# Mutating a minibinder against a transposase domain

The target is the transposase IS204/IS1001/IS1096/IS1165 zinc-finger domain-containing protein from Actinomycetota.

Target sequence: MRATSLVKQMLALRSVTVIEVLVRPHELLIKLRLTRSRLVCPKCSYTTRSCYDTRTLDSRWRHLDIGTHQTWLSCQLRRLRCPTHGVITEAVPFARPVGESRFTRDFEHLVAWACAKMDKTTVTKLLRVAWRTVGTICERVVTPRARSQPS

Starting binder: QKLSDEEKFEQAEEQIKLFVELMKELGTDADEFEKEVLEALKRYKKTGNEKAFLDYLVRMMIKMGGYFLLFIKQILKILQ

Computed backbone of the complex, before any changes:
């Protein structure tokens, strides 16, 4: 499949393998597998090779568009038992901890870049995200962690 | 140092060609896109005017409907 090979080259994501690229009329679904055997706690530096279990359903994130296709990353994740945080889903290198954002880090960084270059209305049209989502992403990307409490 | 200026332009050119191949594989006409982006990159290489190139990328996103976001991110990564 030539599309799969080209997508692998374009993504340039670290620590993942592209398993499959599903092409649909308006979206690309890219199935990934983490290449590392060690699970990483998303809340601290703890790592382990011991898998508590494997989640049945894939986690999904919106990634940057390719032509007329919206791009989604899909990955089956495992859980680990963190001494401090209990049973928790492993971190991934390309996104925030599961549940914190439906967007990849690259998507969020491009939104922030675009907000610095053009008005917010234009950003919502180009990235196909709601006005409030753009605002939330921009605050999240540029705000220091010490400002995690909204004003 | 990571990449020289010449290496950055070479990698950007390779990235453009890779994205064009992907667009064609997905059934999207990429000929005008390729021509315009390569011309813009040539102007940047000749003049050193990064701002003009970035402004062109923004205008291209608006003109083409914003569907080249992954490409834009990869180009920005190479040239920074």
């Amino acid at each position: 499949m030539r599309a799969t090979s080209l997508v692998k080259q374009m993504l340039a994501l670290r620590s993942v393998t592209v398993i499959e690229v599903l092409v649909r009329p308006h979206e690309l679904l890219i199935k990934l597998r983490l290449t590392r055997s060690r699970l990483v706690c998303p809340k601290c530096s703890y790592t382990t090779r011991s898998c508590y279990d494997t989640r049945t359903l894939d986690s999904r994130w919106r990634h940057l568009d390719i032509g007329t296709h919206q791009t989604w990353l899909s990955c089956q994740l495992r859980r680990l038992r963190c001494p401090t945080h209990g049973v928790i889903t492993e971190a991934v290198p390309f996104a925030r901890p599961v549940g914190e954002s439906r967007f990849t880090r690259d998507f969020e960084h491009l939104v922030a870049w675009a907000c610095a270059k053009m008005d917010k209305t234009t950003v919502t049209k180009l990235l196909r995200v709601a006005w409030r989502t753009v605002g939330t992403i921009c605050e999240r990307v540029v705000t220091p962690r010490a400002r995690s409490q909204p004003s | 140092q990571k990449l020289s200026d010449e290496e950055k332009f070479e990698q950007a050119e390779e990235q453009i060609k890779l994205f064009v191949e992907l667009m064609k594989e997905l059934g999207t006409d990429a000929d005008e896109f390729e021509k315009e982006v390569l011309e813009a990159l040539k102007r940047y290489k000749k003049t050193g005017n990064e701002k003009a190139f970035l402004d062109y990328l923004v205008r291209m996103m608006i003109k083409m409907g914003g569907y080249f976001l992954l490409f834009i991110k990869q180009i920005l990564k190479i040239l920074q």

All structures and binding outcomes here were predicted by computer, and none was measured.

## L18I/L54I

L18I/L54I was predicted to improve binding over the starting design and became the running best. In the binder's first helix, Ile18 lay against the target's Gln9 and Met10, as leucine had. In the third helix, Leu54 had made no lasting contact, whereas Ile54 grazed the target's Trp113 and Lys117. Binder Met23 also reached target Gly67. Neither mutation could be credited alone.

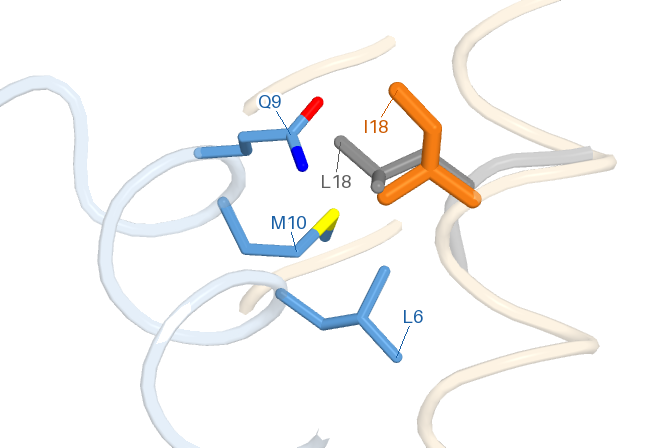
L18I beside the target's Leu6, Gln9 and Met10, with the old side chain gray, the new one orange and target residues blue. The close-ups each come from a single predicted structure, whose polar contacts are dashed; some don't hold up in repeat predictions, and the text doesn't count them.

## Q15Y

Predicted binding was weaker with Q15Y. Gln15, in the first helix, had only brushed the target's Gln9 and Met10, while tyrosine rested on Met10. Binder Lys73 gained a salt bridge to target Asp106, but binder Met23 and Val58 left target Gly67 and Lys117, respectively. Those losses may have outweighed the gains.

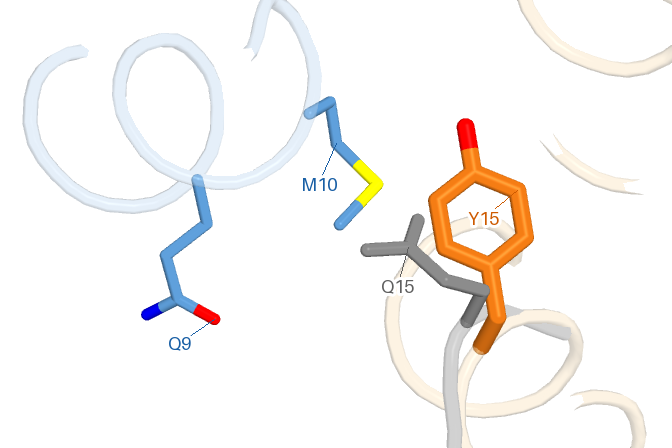
Q15Y with the target's Gln9 and Met10.

## M61Y

M61Y scored far below the running best. Met61, in the third helix, had nestled against the target's Trp113 and Leu126. The variant could not be placed reliably, so its contacts were unknown. A rigid, polar-tipped ring may have fitted this hydrophobic patch less well than flexible methionine.

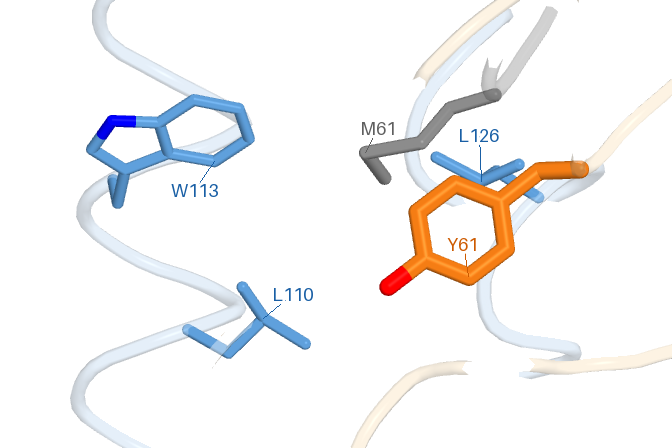
M61Y near the target's Leu110, Trp113 and Leu126.

## L69V

L69V was expected to hurt binding severely. Leu69, in the fourth helix, had touched the target's Leu64, Asp65, Leu110 and Leu127 and formed a backbone hydrogen bond with Asp65. No dependable binding mode emerged for the variant. Valine branches right beside the backbone, which may have disturbed the helix where it met the target.

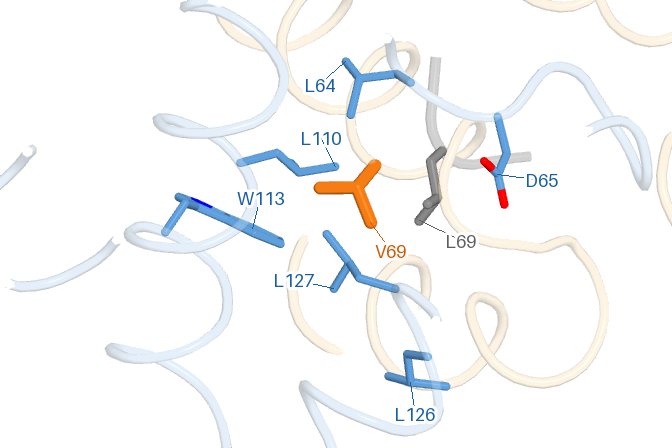
L69V laid onto the earlier design's pose, with the target's Leu64, Asp65, Leu110 and Leu127.

## F68S

F68S scored below the running best. Phe68, in the fourth helix, had covered the target's Gly67, whereas serine only skimmed Gly67 and Asp65. Binder Ile54, Val58 and Leu69 gained contact with target Trp113, Met118 and Leu126, respectively, while Val58 left Lys117. A small polar group was probably a poor substitute for the ring's broad surface.

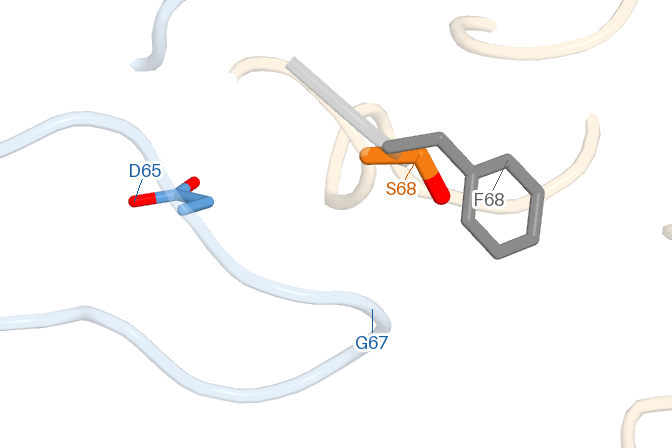
F68S beside the target's Asp65 and Gly67.

## L69W

With L69W, predicted binding was much weaker, and the variant's position on the target was uncertain. Tryptophan's double ring was probably too large for the space leucine had occupied among the target's Leu64, Leu110 and Leu127.

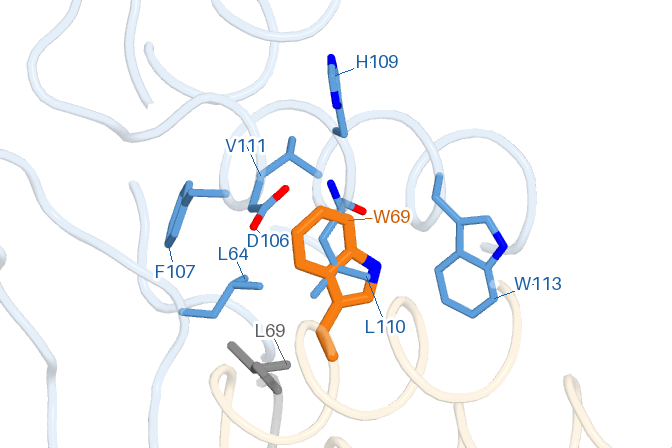
L69W laid onto the earlier design's pose, near the target's Leu64, Leu110 and Trp113.

## T28H/L69A

T28H/L69A was predicted to improve binding, and both mutations were carried forward. In a binder loop, His28 lightly touched the target's Thr68, as threonine had. Ala69 kept only target Leu64 among leucine's partners and lost the backbone hydrogen bond to Asp65.

Nearby, binder Gly66 gained a backbone hydrogen bond to target Leu126, and binder Met61 shifted from Leu126 to Leu110. Binder Glu25 gained target Ala3, while binder Leu26 and Tyr67 lost target Leu28 and Arg128, respectively. Small, helix-friendly alanine may have let the backbones settle together without valine's branching or tryptophan's bulk, although its effect was not separated from that of His28.

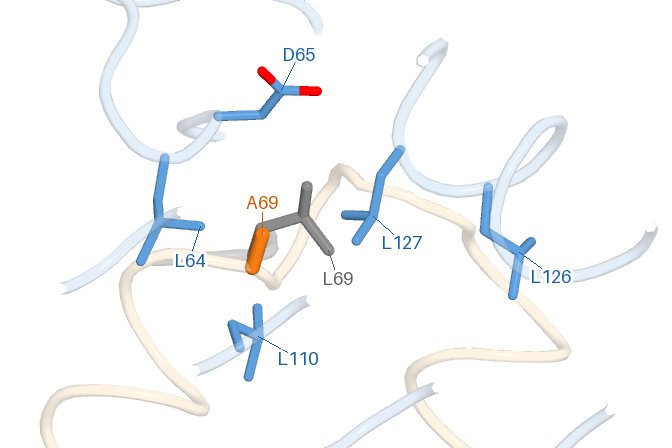
L69A with the target's Leu64, Asp65, Leu110, Leu126 and Leu127.

## L26A

L26A was predicted to impair binding greatly. Leu26, at the end of the first helix, had leaned on the target's His69, and alanine found no consistent partner. Binder Leu22 also lost target Val7 and Met10, and binder Met61 lost Leu110. New contacts from binder Glu25 and Leu70, to target Arg2 and Leu11 respectively, did not appear to compensate. Leucine's reach may have kept this helix seated.

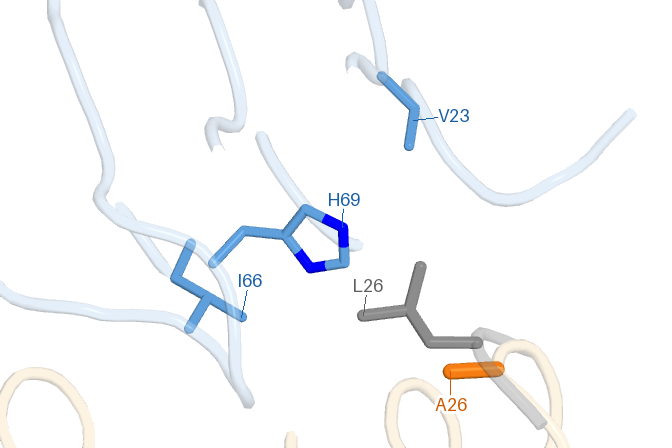
L26A near the target's Val23, Ile66 and His69.

## L22H/K77E

L22H/K77E scored far below the running best and yielded no trustworthy complex. Leu22, in the first helix, had sat among the target's Leu6, Val7, Met10 and Ile66. Lys77, in the fourth, had formed a salt bridge with target Asp106. Either a polar ring in that greasy cluster or a negative charge facing aspartate could have been responsible.

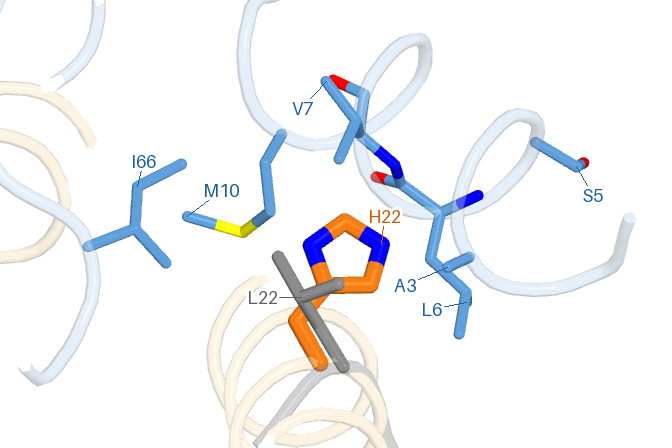
L22H laid onto the earlier design's pose, among the target's Leu6, Val7, Met10 and Ile66.

## E21Q/L76G

Predicted binding fell sharply with E21Q/L76G, and the model was unsure where the binder sat. Glu21, in the first helix, had formed a salt bridge with the target's Arg2 and touched Leu6. Leu76, in the fourth, had rested on target Trp113. Glutamine removed the charge, while glycine removed a nonpolar side chain and may have loosened the helix. Their effects could not be separated.

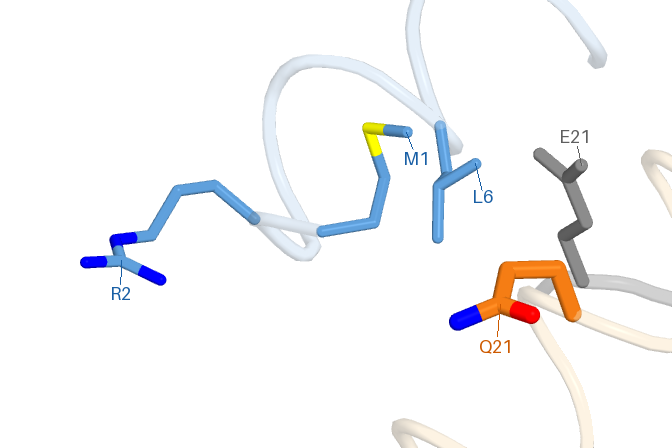
E21Q beside the target's Met1, Arg2 and Leu6.

## L70R

L70R was expected to hurt binding badly. Leu70, in the fourth helix, had tucked against the target's Met10, His63, Leu64 and Ile66, with a backbone hydrogen bond to Asp65. The variant could not be positioned with confidence. Arginine's length and charge probably clashed with this largely hydrophobic site.

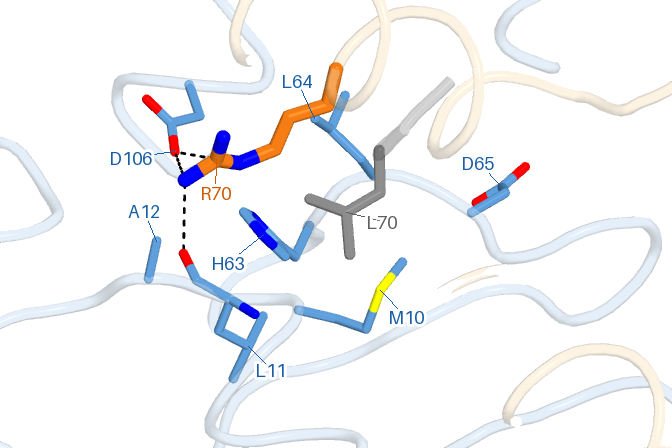
L70R among the target's Met10, Leu11, His63, Leu64 and Asp65.

## L57R/L70R

L57R/L70R also scored far below the running best, with no reliable arrangement on the target. Leu57, in the third helix, had only grazed the target's Trp113. Since L70R alone had produced a large predicted loss, this variant showed little about Arg57 except that it offered no rescue.

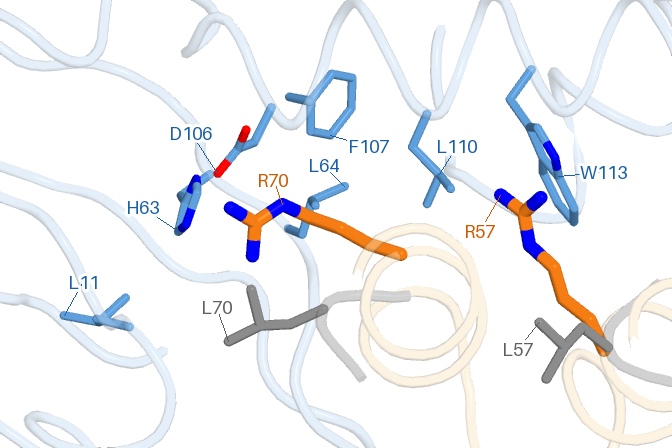
L70R and L57R laid onto the earlier design's pose, near the target's Leu11, Leu64, Asp106 and Trp113.

## I18L/A69L

I18L/A69L, which restored two starting residues, was predicted to impair binding. Leu18 added the target's Leu6 to isoleucine's partners, Gln9 and Met10. Leu69 reached beyond target Leu64 to Asp65, Leu110 and Leu127, and binder Met61 regained target Leu126. However, binder Gly66 lost its backbone hydrogen bond to Leu126. That bond may have mattered more than the extra side-chain contact, though neither reversion was tested alone.

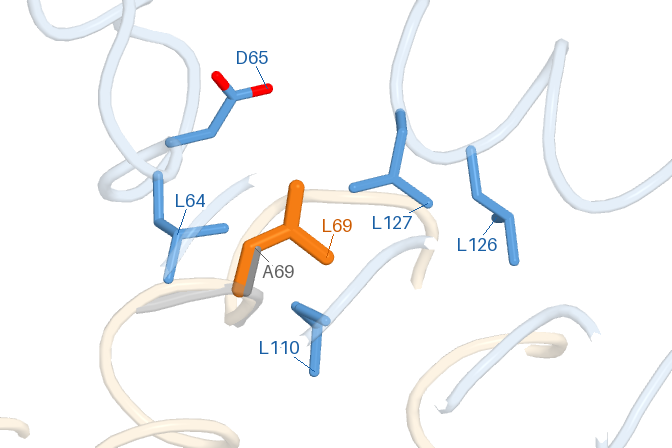
A69L with the target's Leu64, Asp65, Leu110, Leu126 and Leu127.

## L22F/L70Y

Predicted binding was far weaker with L22F/L70Y, and the variant's placement was unresolved. Both leucines had lain against the target's Met10 and Ile66. Aromatic rings may have crowded this shared patch, but the loss could not be assigned to either one.

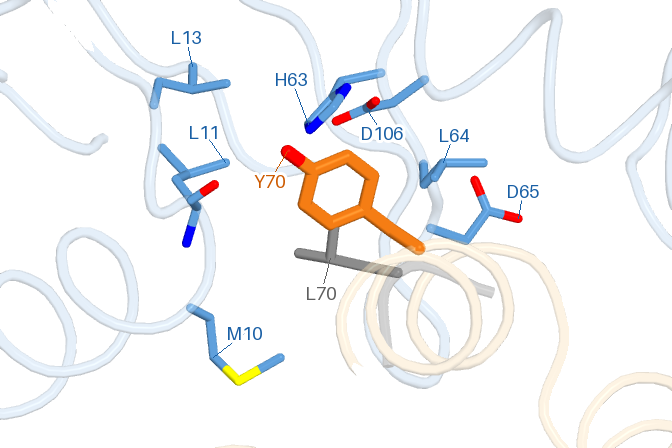
L70Y laid onto the earlier design's pose, near the target's Met10, Leu11, His63 and Leu64.

## L26S/Q74Y

L26S/Q74Y was predicted to impair binding severely and gave no dependable structure of the complex. Serine, like alanine, lacked the reach that had brought Leu26 to the target's His69. Gln74, in the fourth helix, had hydrogen-bonded to the backbone of target Met10 and Leu11, which tyrosine probably could not reproduce. Given the L26A result, shortening residue 26 might have been enough to explain the loss.

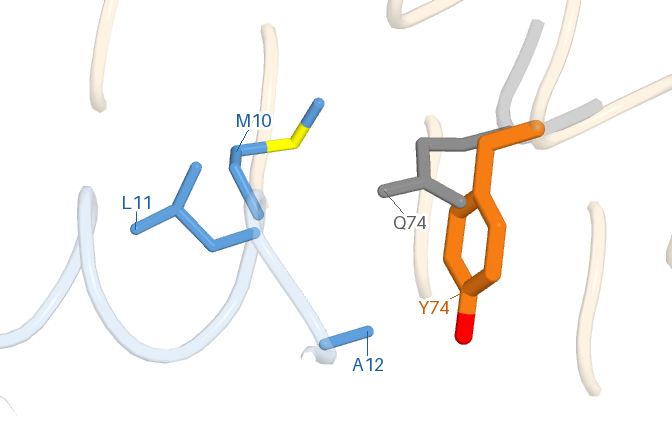
Q74Y laid onto the earlier design's pose, beside the target's Met10, Leu11 and Ala12.

## L70I

L70I scored above the running best and was kept. Ile70 retained the target's Met10, Leu64 and Ile66 and the backbone hydrogen bond to Asp65, but lost His63. Binder Leu26 regained target Leu28. Isoleucine preserved leucine's size and hydrophobicity, and its shape may have fitted better, although the contacts did not clearly explain the gain.

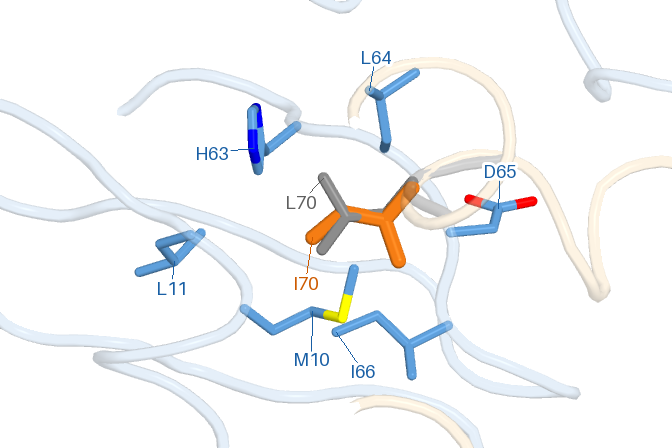
L70I among the target's Met10, His63, Leu64, Asp65 and Ile66.

## The overall best design

The best design carried L18I/T28H/L54I/L69A/L70I. Its interface was modelled with confidence, and its predicted binding was far stronger than that of the starting design.

Final binder: QKLSDEEKFEQAEEQIKIFVELMKELGHDADEFEKEVLEALKRYKKTGNEKAFIDYLVRMMIKMGGYFAIFIKQILKILQ

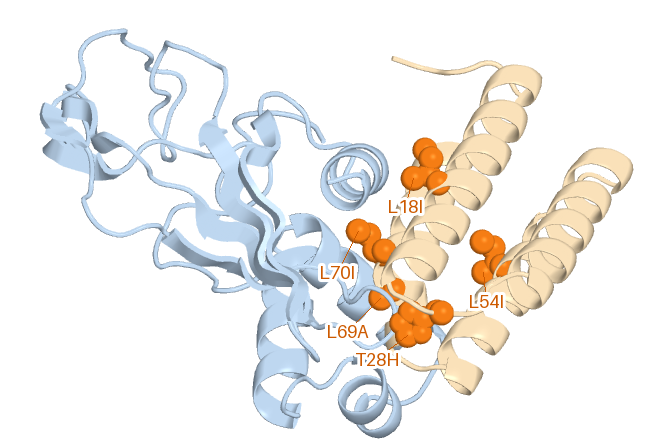
The final complex, with the target pale blue, the binder pale orange and the side chains that differ from the start as orange spheres.

## What this target wants from a binder

The predictions favored medium-sized aliphatic side chains around the target's Leu6, Val7, Met10, Leu64 and Ile66, supplied by binder Ile18, Leu22 and Ile70. They also favored a full-length leucine at binder position 26, near target Val23 and Leu28, and phenylalanine over serine at 68. Binder Val58, Met61, Ile72 and Leu76 covered the target's Trp113, with flexible methionine preferred to tyrosine at 61.

Backbone hydrogen bonds joined binder Gly66, Tyr67 and Ile70 to target Leu126, Gly67 and Asp65, respectively. The best designs had a small alanine at 69 within this stretch, although it was only tested alongside other mutations.

The best design also retained an acid at 21 for target Arg2, a base at 77 for target Asp106, and a glutamine at 74 for the target's backbone. Each had been changed only as part of a pair, so its importance remained tentative.

The predictions argued against tyrosine at 15 or 61, valine or tryptophan at 69, arginine at 70, and small residues at 26 or 68. Less certainly, they disfavored rings at 22 and 70 and glycine at 76. Overall, they favored a close fit that preserved backbone pairing over added side-chain bulk.